# A helical minibinder against a nuclear transport factor 2 family protein

The target was a nuclear transport factor 2 family protein from Alphaproteobacteria.

Target sequence: MKLAALALAALLALPGAVQAQQLLESYTAYLSAHDHYNSRGVRLTAYWQVIRQDRANFHRFGTGDPQDEWDRFFGSMQNRAVMEQMILNGTVEPGVASYIVNNEVMVQVDVYGYGNQISYVNVTAY

Starting minibinder: GLAEVERQVRYTEAQLRLLPRVVENNKGELRIQERLYRQNQGSSGAIIRAILEEIAELKELIPDAKRFYVMHQRELPILRRERERLRRQ

A model of the two together, with the target as the first chain:
Amino acid sequence: MKLAALALAALLALPGAVQAQQLLESYTAYLSAHDHYNSRGVRLTAYWQVIRQDRANFHRFGTGDPQDEWDRFFGSMQNRAVMEQMILNGTVEPGVASYIVNNEVMVQVDVYGYGNQISYVNVTAY
Amino acid sequence: GLAEVERQVRYTEAQLRLLPRVVENNKGELRIQERLYRQNQGSSGAIIRAILEEIAELKELIPDAKRFYVMHQRELPILRRERERLRRQ
């Protein structure tokens, strides 16, 4: 009982800190050559398209790479359809965005939101 | 060579882990599209056509994934034996 009162008071005193965006999931993915083309063979030119295509290849088409990790959100076609906006709401360094479009690369994808609601996605290349 | 066979083993093992999840995911997506079809009977022809096209694609993807799973089940022991033979050279 005492712990809840302390935590609540601290959260209410910091308006920006009251926005409870939580890390809902992290996954790593290898963005291989075929992730750079859509299912009609058209070359993708934006980094968020490549990241989305990787999840479609993994969850829908069954052509994921051995290095790809499972995630619980992007098996849903609806969630993949909004993935561009979620990536644009988050962060990626400008050099990393171009690198993703032009290279095979390992990425870490961090999914932020509240409960089951995705708010934004941060992408790190390594 | 050995490097090629080792890559084939890793890919085949990964596919055996992945394909059951692909089947279950696509079944779930198919149920969603079938519900949307029922809910959208008053919608435009373009909307109904898009839903039906997705249903048709999912109905192809599901048995395709199952066939690839069986194929990989049969291939894996063959590839593992070849890997072991090449490792002994």
């Amino acid at each position: 009982m005492k712990l809840a009162a302390l935590a609540l008071a601290a959260l209410l005193a910091l308006p920006g800190a009251v926005q409870a965006q939580q890390l809902l999931e992290s996954y790593t993915a290898y963005l291989s050559a075929h992730d750079h083309y859509n299912s009609r063979g058209v070359r993708l030119t934006a980094y968020w398209q490549v990241i989305r295509q990787d999840r479609a290849n993994f969850h829908r088409f069954g052509t994921g790479d051995p290095q790809d990790e499972w995630d619980r959100f992007f098996g849903s076609m609806q969630n993949r359809a909004v993935m561009e906006q979620m990536i644009l709401n988050g962060t990626v360094e400008p050099g990393v965005a171009s690198y993703i479009v032009n290279n095979e690369v390992m990425v870490q994808v961090d999914v932020y939101g509240y409960g089951n609601q995705i708010s934004y996605v941060n992408v790190t290349a390594y | 060579g050995l490097a090629e066979v080792e890559r084939q083993v890793r890919y085949t093992e990964a596919q055996l882990r992945l394909l059951p999840r692909v089947v279950e995911n696509n079944k779930g997506e198919l149920r969603i599209q079938e519900r949307l079809y029922r809910q959208n009977q008053g919608s435009s022809g373009a909307i109904i056509r898009a839903i039906l096209e997705e249903i048709a694609e999912l109905k192809e993807l599901i048995p395709d994934a199952k066939r690839f799973y069986v194929m990989h089940q049969r291939e894996l022991p063959i590839l593992r034996r070849e890997r072991e033979r090449l490792r002994r050279q």

Every structure and binding effect described here, however plausible, was predicted rather than measured.

## Along helix 1

The first design carried R21E, and predicted binding fell far below that of the parent sequence, meaning the best design so far. R21, on the binder's helix 1, had packed against target W70, whereas glutamate only grazed it. Arginine can lay its long, positively charged side chain across an aromatic ring, and a shorter, negative residue was probably a poor substitute.

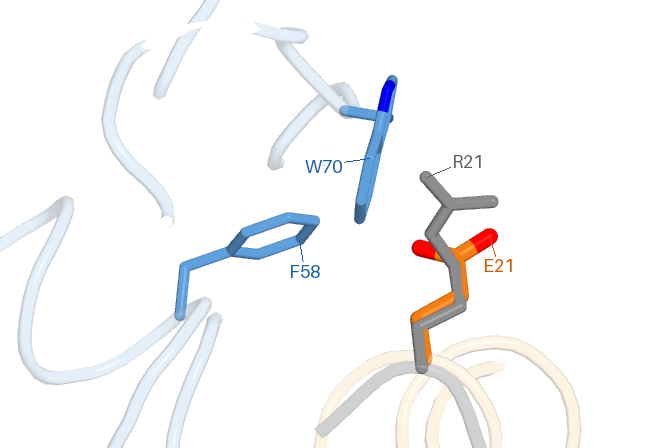
R21E near target F58 and W70, with the old side chain in gray, the new one in orange and target residues in blue. In every panel, a dashed line is a polar contact in that particular model; the text counts only contacts that most of the models share.

With R10Y, the modelled complex strengthened. Arginine at this helix 1 position had scarcely reached target P66, while tyrosine packed against it. Aromatic rings pair well with proline, although the gain could also have come from removing the arginine. R10Y entered the parent sequence.

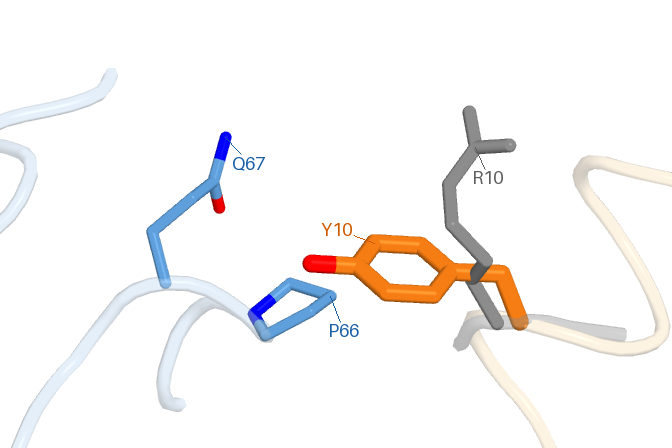
R10Y near target P66 and Q67.

The L16A variant was predicted to associate about as readily as its parent. Neither leucine nor alanine at this helix 1 site made lasting contact with the target, so trimming the side chain took nothing from the interface. The swap was not kept.

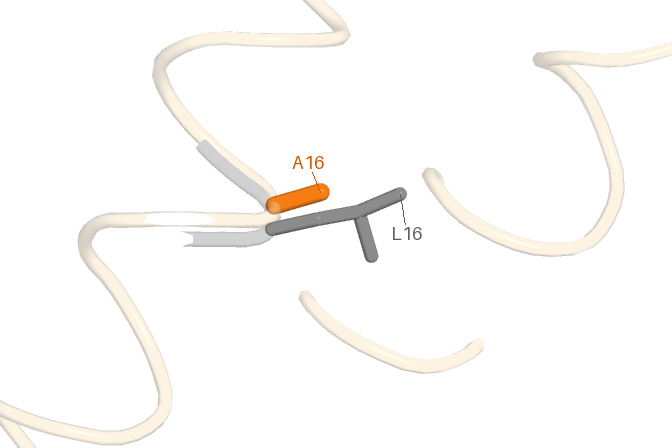
L16A, with no target residue close enough to be drawn.

For E34Q, too, the model returned essentially unaltered binding. This position, farther along helix 1, had no steady target partner before or after, which probably explained why its charge mattered little. The parent sequence kept E34.

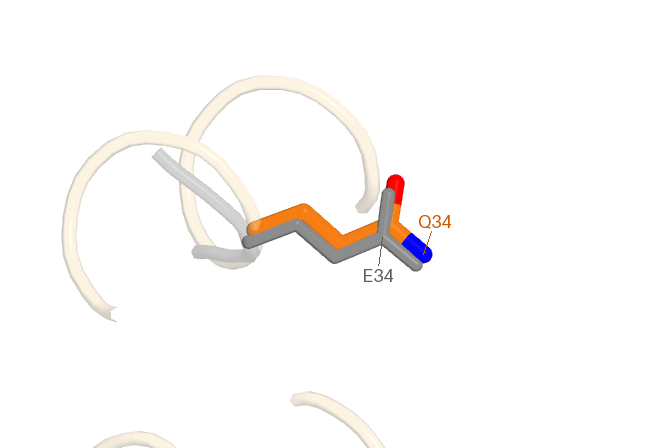
E34Q, with no target residue near enough to be shown.

Owing to E29D, the predicted complex weakened greatly. Binder E29, on helix 1, had packed against target S76 and hydrogen-bonded to the backbone of M77. Aspartate kept that bond but packed against M77 instead, and binder I32 and Q33 gained contacts with target Q78 and M77, respectively. Meanwhile, binder N25 lost its bonds to the backbone of target H59 and G75, bonding to H59 in another way. Reaching M77 with a side chain one carbon shorter may have pulled the helix out of position. E29 stayed.

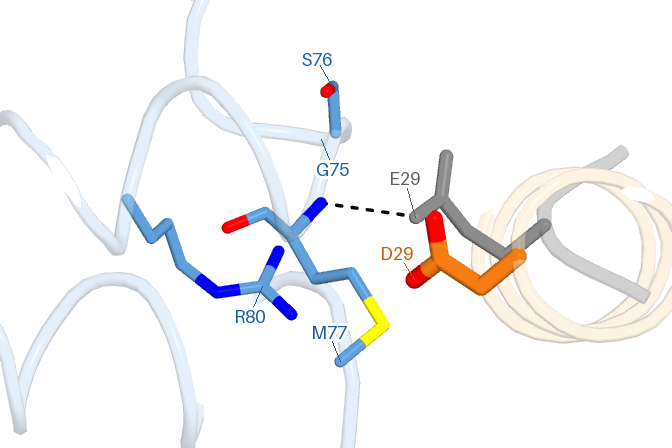
E29D near target G75, S76, M77 and R80.

## Around target R60 and G62

The E54K variant was expected to associate far less readily than the parent sequence. E54, on the binder's helix 2, had formed a salt bridge with target R60 and packed against M77. With lysine, the model could not place the binder reliably, so the new contacts were unknown. Replacing an attraction with two neighbouring positive charges was the likely cause, and the swap was discarded.

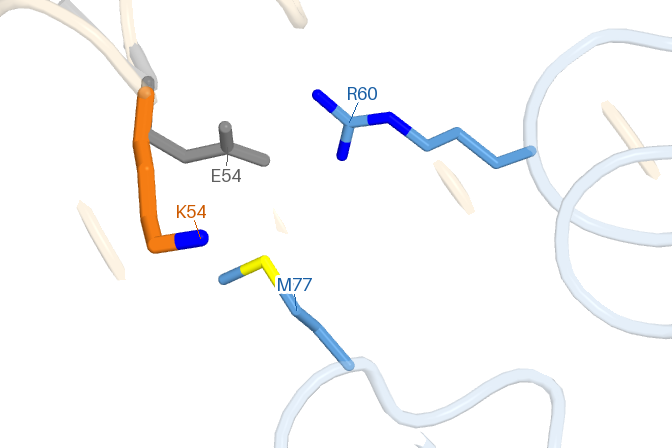
E54K near target R60 and M77, with the variant laid onto the earlier design's pose.

Modelling of V22I showed severely impaired binding. Binder V22, on helix 1, had nestled against target H59 and G62, but the isoleucine design yielded no trustworthy arrangement. Glycine lets a partner come very close to the backbone, so even one extra carbon may have been too much for this spot. Valine was retained.

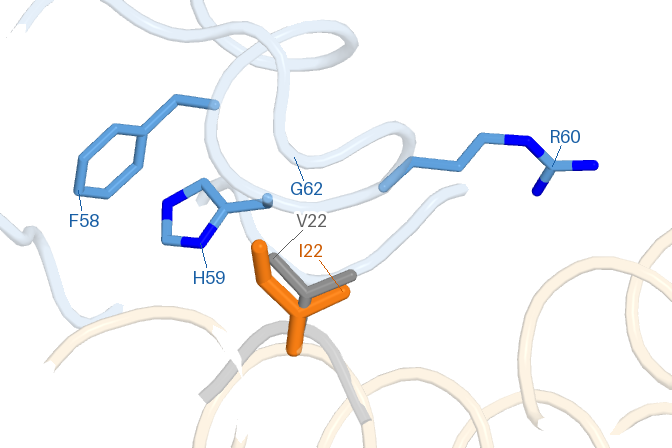
V22I near target F58, H59, R60 and G62.

F68R made the computed complex stronger. Phenylalanine at this helix 2 position had made no lasting target contact, whereas arginine hydrogen-bonded to the backbone of target F61 and G62. Its long reach and several hydrogen-bond donors suit the carbonyl oxygens often exposed where a helix ends, a plausible source of the gain. F68R joined R10Y in the parent sequence.

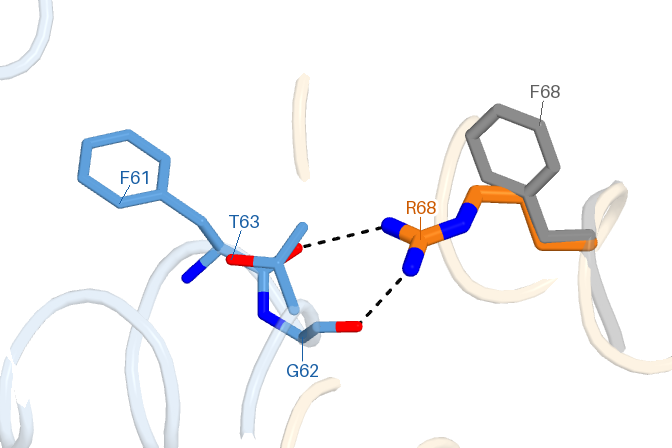
F68R near target F61, G62 and T63.

## Target H59, G75 and P66

The N25S design was predicted to bind less readily than its parent. Binder N25, on helix 1, had hydrogen-bonded to the backbone of target H59 and G75 and packed against G75. Serine hardly reached either residue. Although also polar, it seemed too short to span the gap as the asparagine amide had, and it was not adopted.

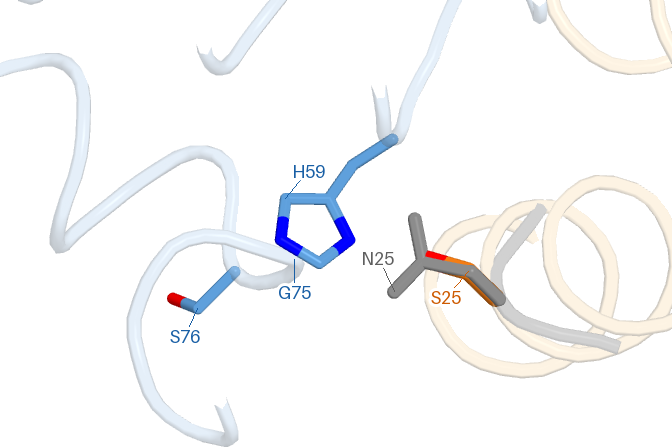
N25S near target H59, G75 and S76.

Predicted binding was about unchanged by Y10N. Binder Y10 had packed against target P66, and asparagine only brushed it. Ring packing therefore seemed insufficient to explain the earlier gain from R10Y. Since both neutral residues served, losing arginine may have mattered more, though the contacts did not show why. Y10 remained in the parent sequence.

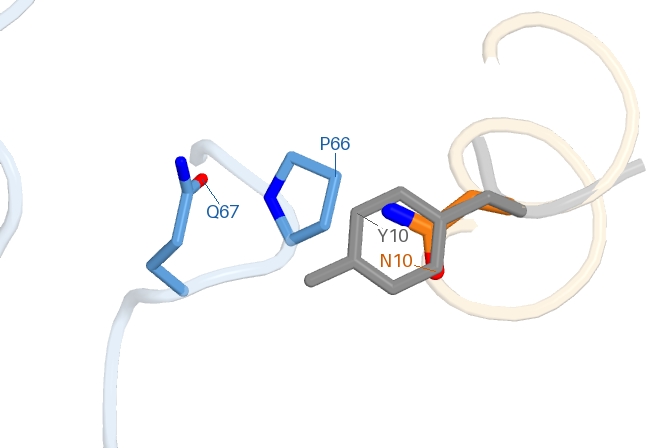
Y10N near target P66 and Q67.

## Helix 2 and the loop facing helix 1

With L58F, the modelled complex held about as well as before. Leucine at this helix 2 site had made only glancing contact with target R60, while phenylalanine packed against it. Aromatic rings can pair favorably with arginine, but the added contact brought no evident benefit, and L58 was kept.

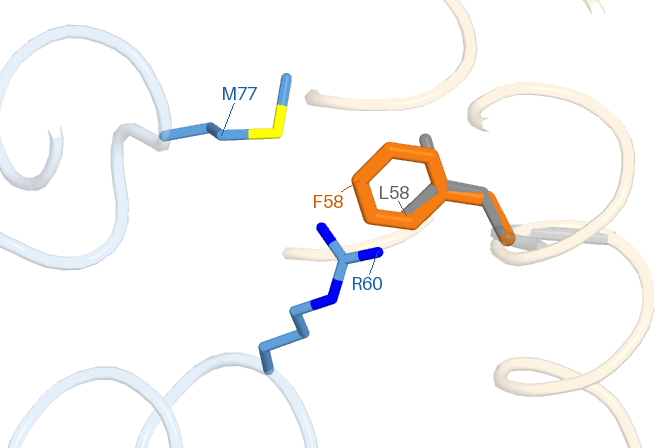
L58F near target R60 and M77.

The R68S variant was expected to associate less readily than the parent sequence. Serine lost the hydrogen bonds from binder R68 to the backbone of target F61 and G62 and found no steady partner. Binder Y11 and L19 gained packing against target P66 and G62, respectively, without making up the loss. Both serine and phenylalanine thus trailed arginine, supporting the inference that its backbone bonds were useful. R68 stayed.

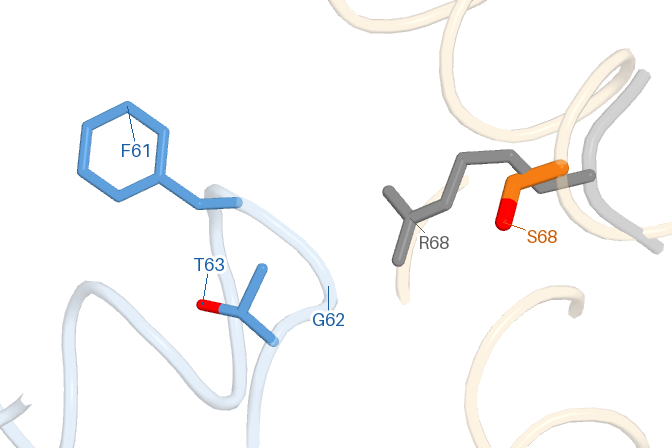
R68S near target F61, G62 and T63.

For E29V, the model indicated impaired binding. Valine at this helix 1 position gave up the packing on target S76 and the hydrogen bond to the M77 backbone, leaving only a faint contact with G75. A short, nonpolar side chain could supply neither the reach nor the hydrogen-bond acceptor of glutamate. The swap was dropped.

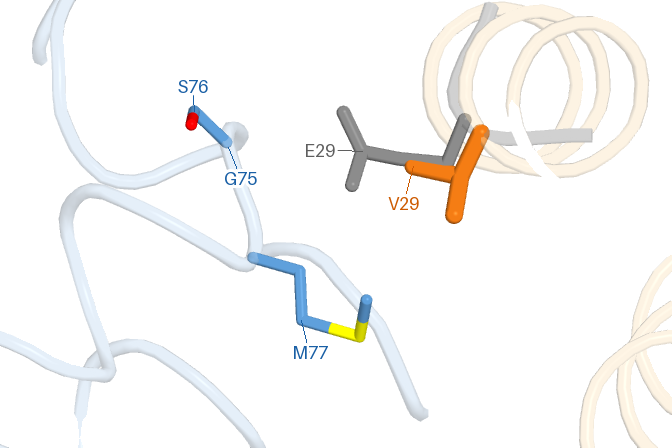
E29V near target G75, S76 and M77.

E29D, now made in the parent sequence carrying R10Y/F68R, again weakened the predicted complex, plainly but less severely. Aspartate kept the contacts with target S76 and the M77 backbone, and added packing on M77 and a salt bridge with R80. Binder I32 and Q33 once more engaged target Q78 and M77. However, binder A14 lost its packing on target P66, and binder N25 lost its bond to the G75 backbone. That bond disappeared in both aspartate designs, suggesting that the shorter residue made local gains at the expense of the fit along helix 1. Glutamate was retained.

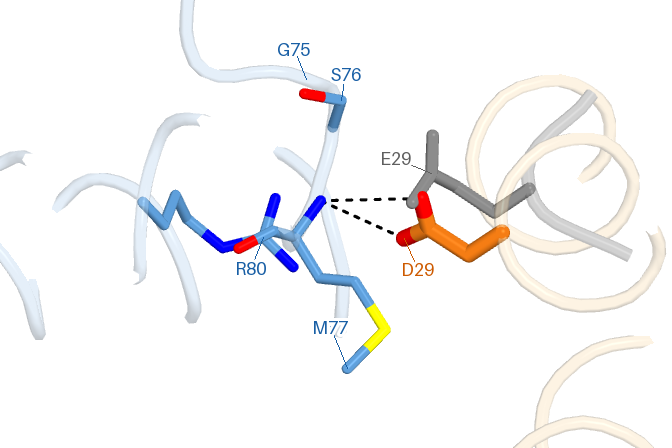
E29D in the R10Y/F68R background, near target G75, S76, M77 and R80.

## Helix 2 against target R60 and F61

The E54L design was computed to bind less readily than its parent. Leucine still packed against target M77 but could not form the salt bridge with R60. Binder E29 also lost its packing on target S76, and binder L61 its packing on R60. Together with the larger penalty for lysine, this suggested that position 54 needed a negative charge, and that reversing the charge cost more than removing it. E54 was kept.

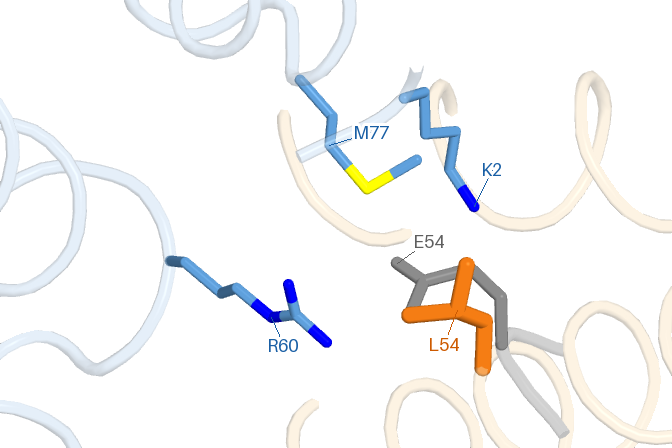
E54L near target K2, R60 and M77.

Modelling of L61N showed reduced binding. Binder L61, on helix 2, had packed against target R60 and F61, both of which asparagine only skimmed. Binder Y11, N25 and E57 gained packing on target P66, H59 and F61, respectively, while binder E29 lost its packing on target S76. The polar amide was probably a poor match for an aromatic ring and the hydrocarbon stem of arginine, and the swap was not carried forward.

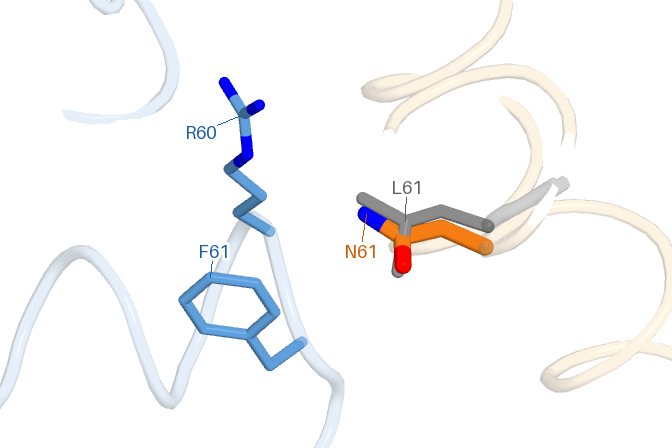
L61N near target R60 and F61.

## What the target wants from a binder

The best design carried R10Y/F68R. It was predicted to bind far better than the starting minibinder, with a confidently modelled interface.

Final sequence: GLAEVERQVYYTEAQLRLLPRVVENNKGELRIQERLYRQNQGSSGAIIRAILEEIAELKELIPDAKRRYVMHQRELPILRRERERLRRQ

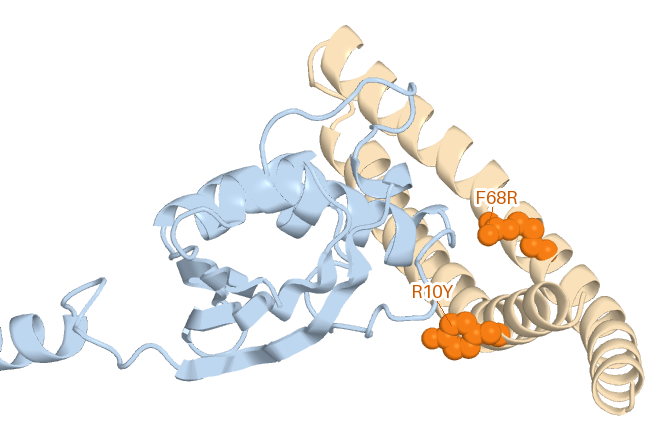
The whole final complex, with the target in pale blue, the binder in pale orange and the side chains that differ from the start as orange spheres.

On binder helix 1, the predictions favored arginine at 21 against target W70, a compact valine at 22 against G62, asparagine at 25 for the H59 and G75 backbone, and glutamate at 29 for S76 and M77. Position 10 did better with neutral tyrosine or asparagine than with arginine. On helix 2, they favored an acid at 54 opposite target R60, a hydrophobic residue at 61 against R60 and F61, and arginine at 68 for the F61 and G62 backbone.

Binder A14, Q15, L18, N26 and E57 also contacted the target but were never varied. Positions 16, 34 and 58 each tolerated the one swap tried.

The predictions argued against reversing the charge at binder position 21 or 54, enlarging 22, shortening 25, 29 or 68, and making 61 polar. They favored side chains with the right reach for the target's backbone and the right charge for R60, while extra contacts alone were no assurance of a better design.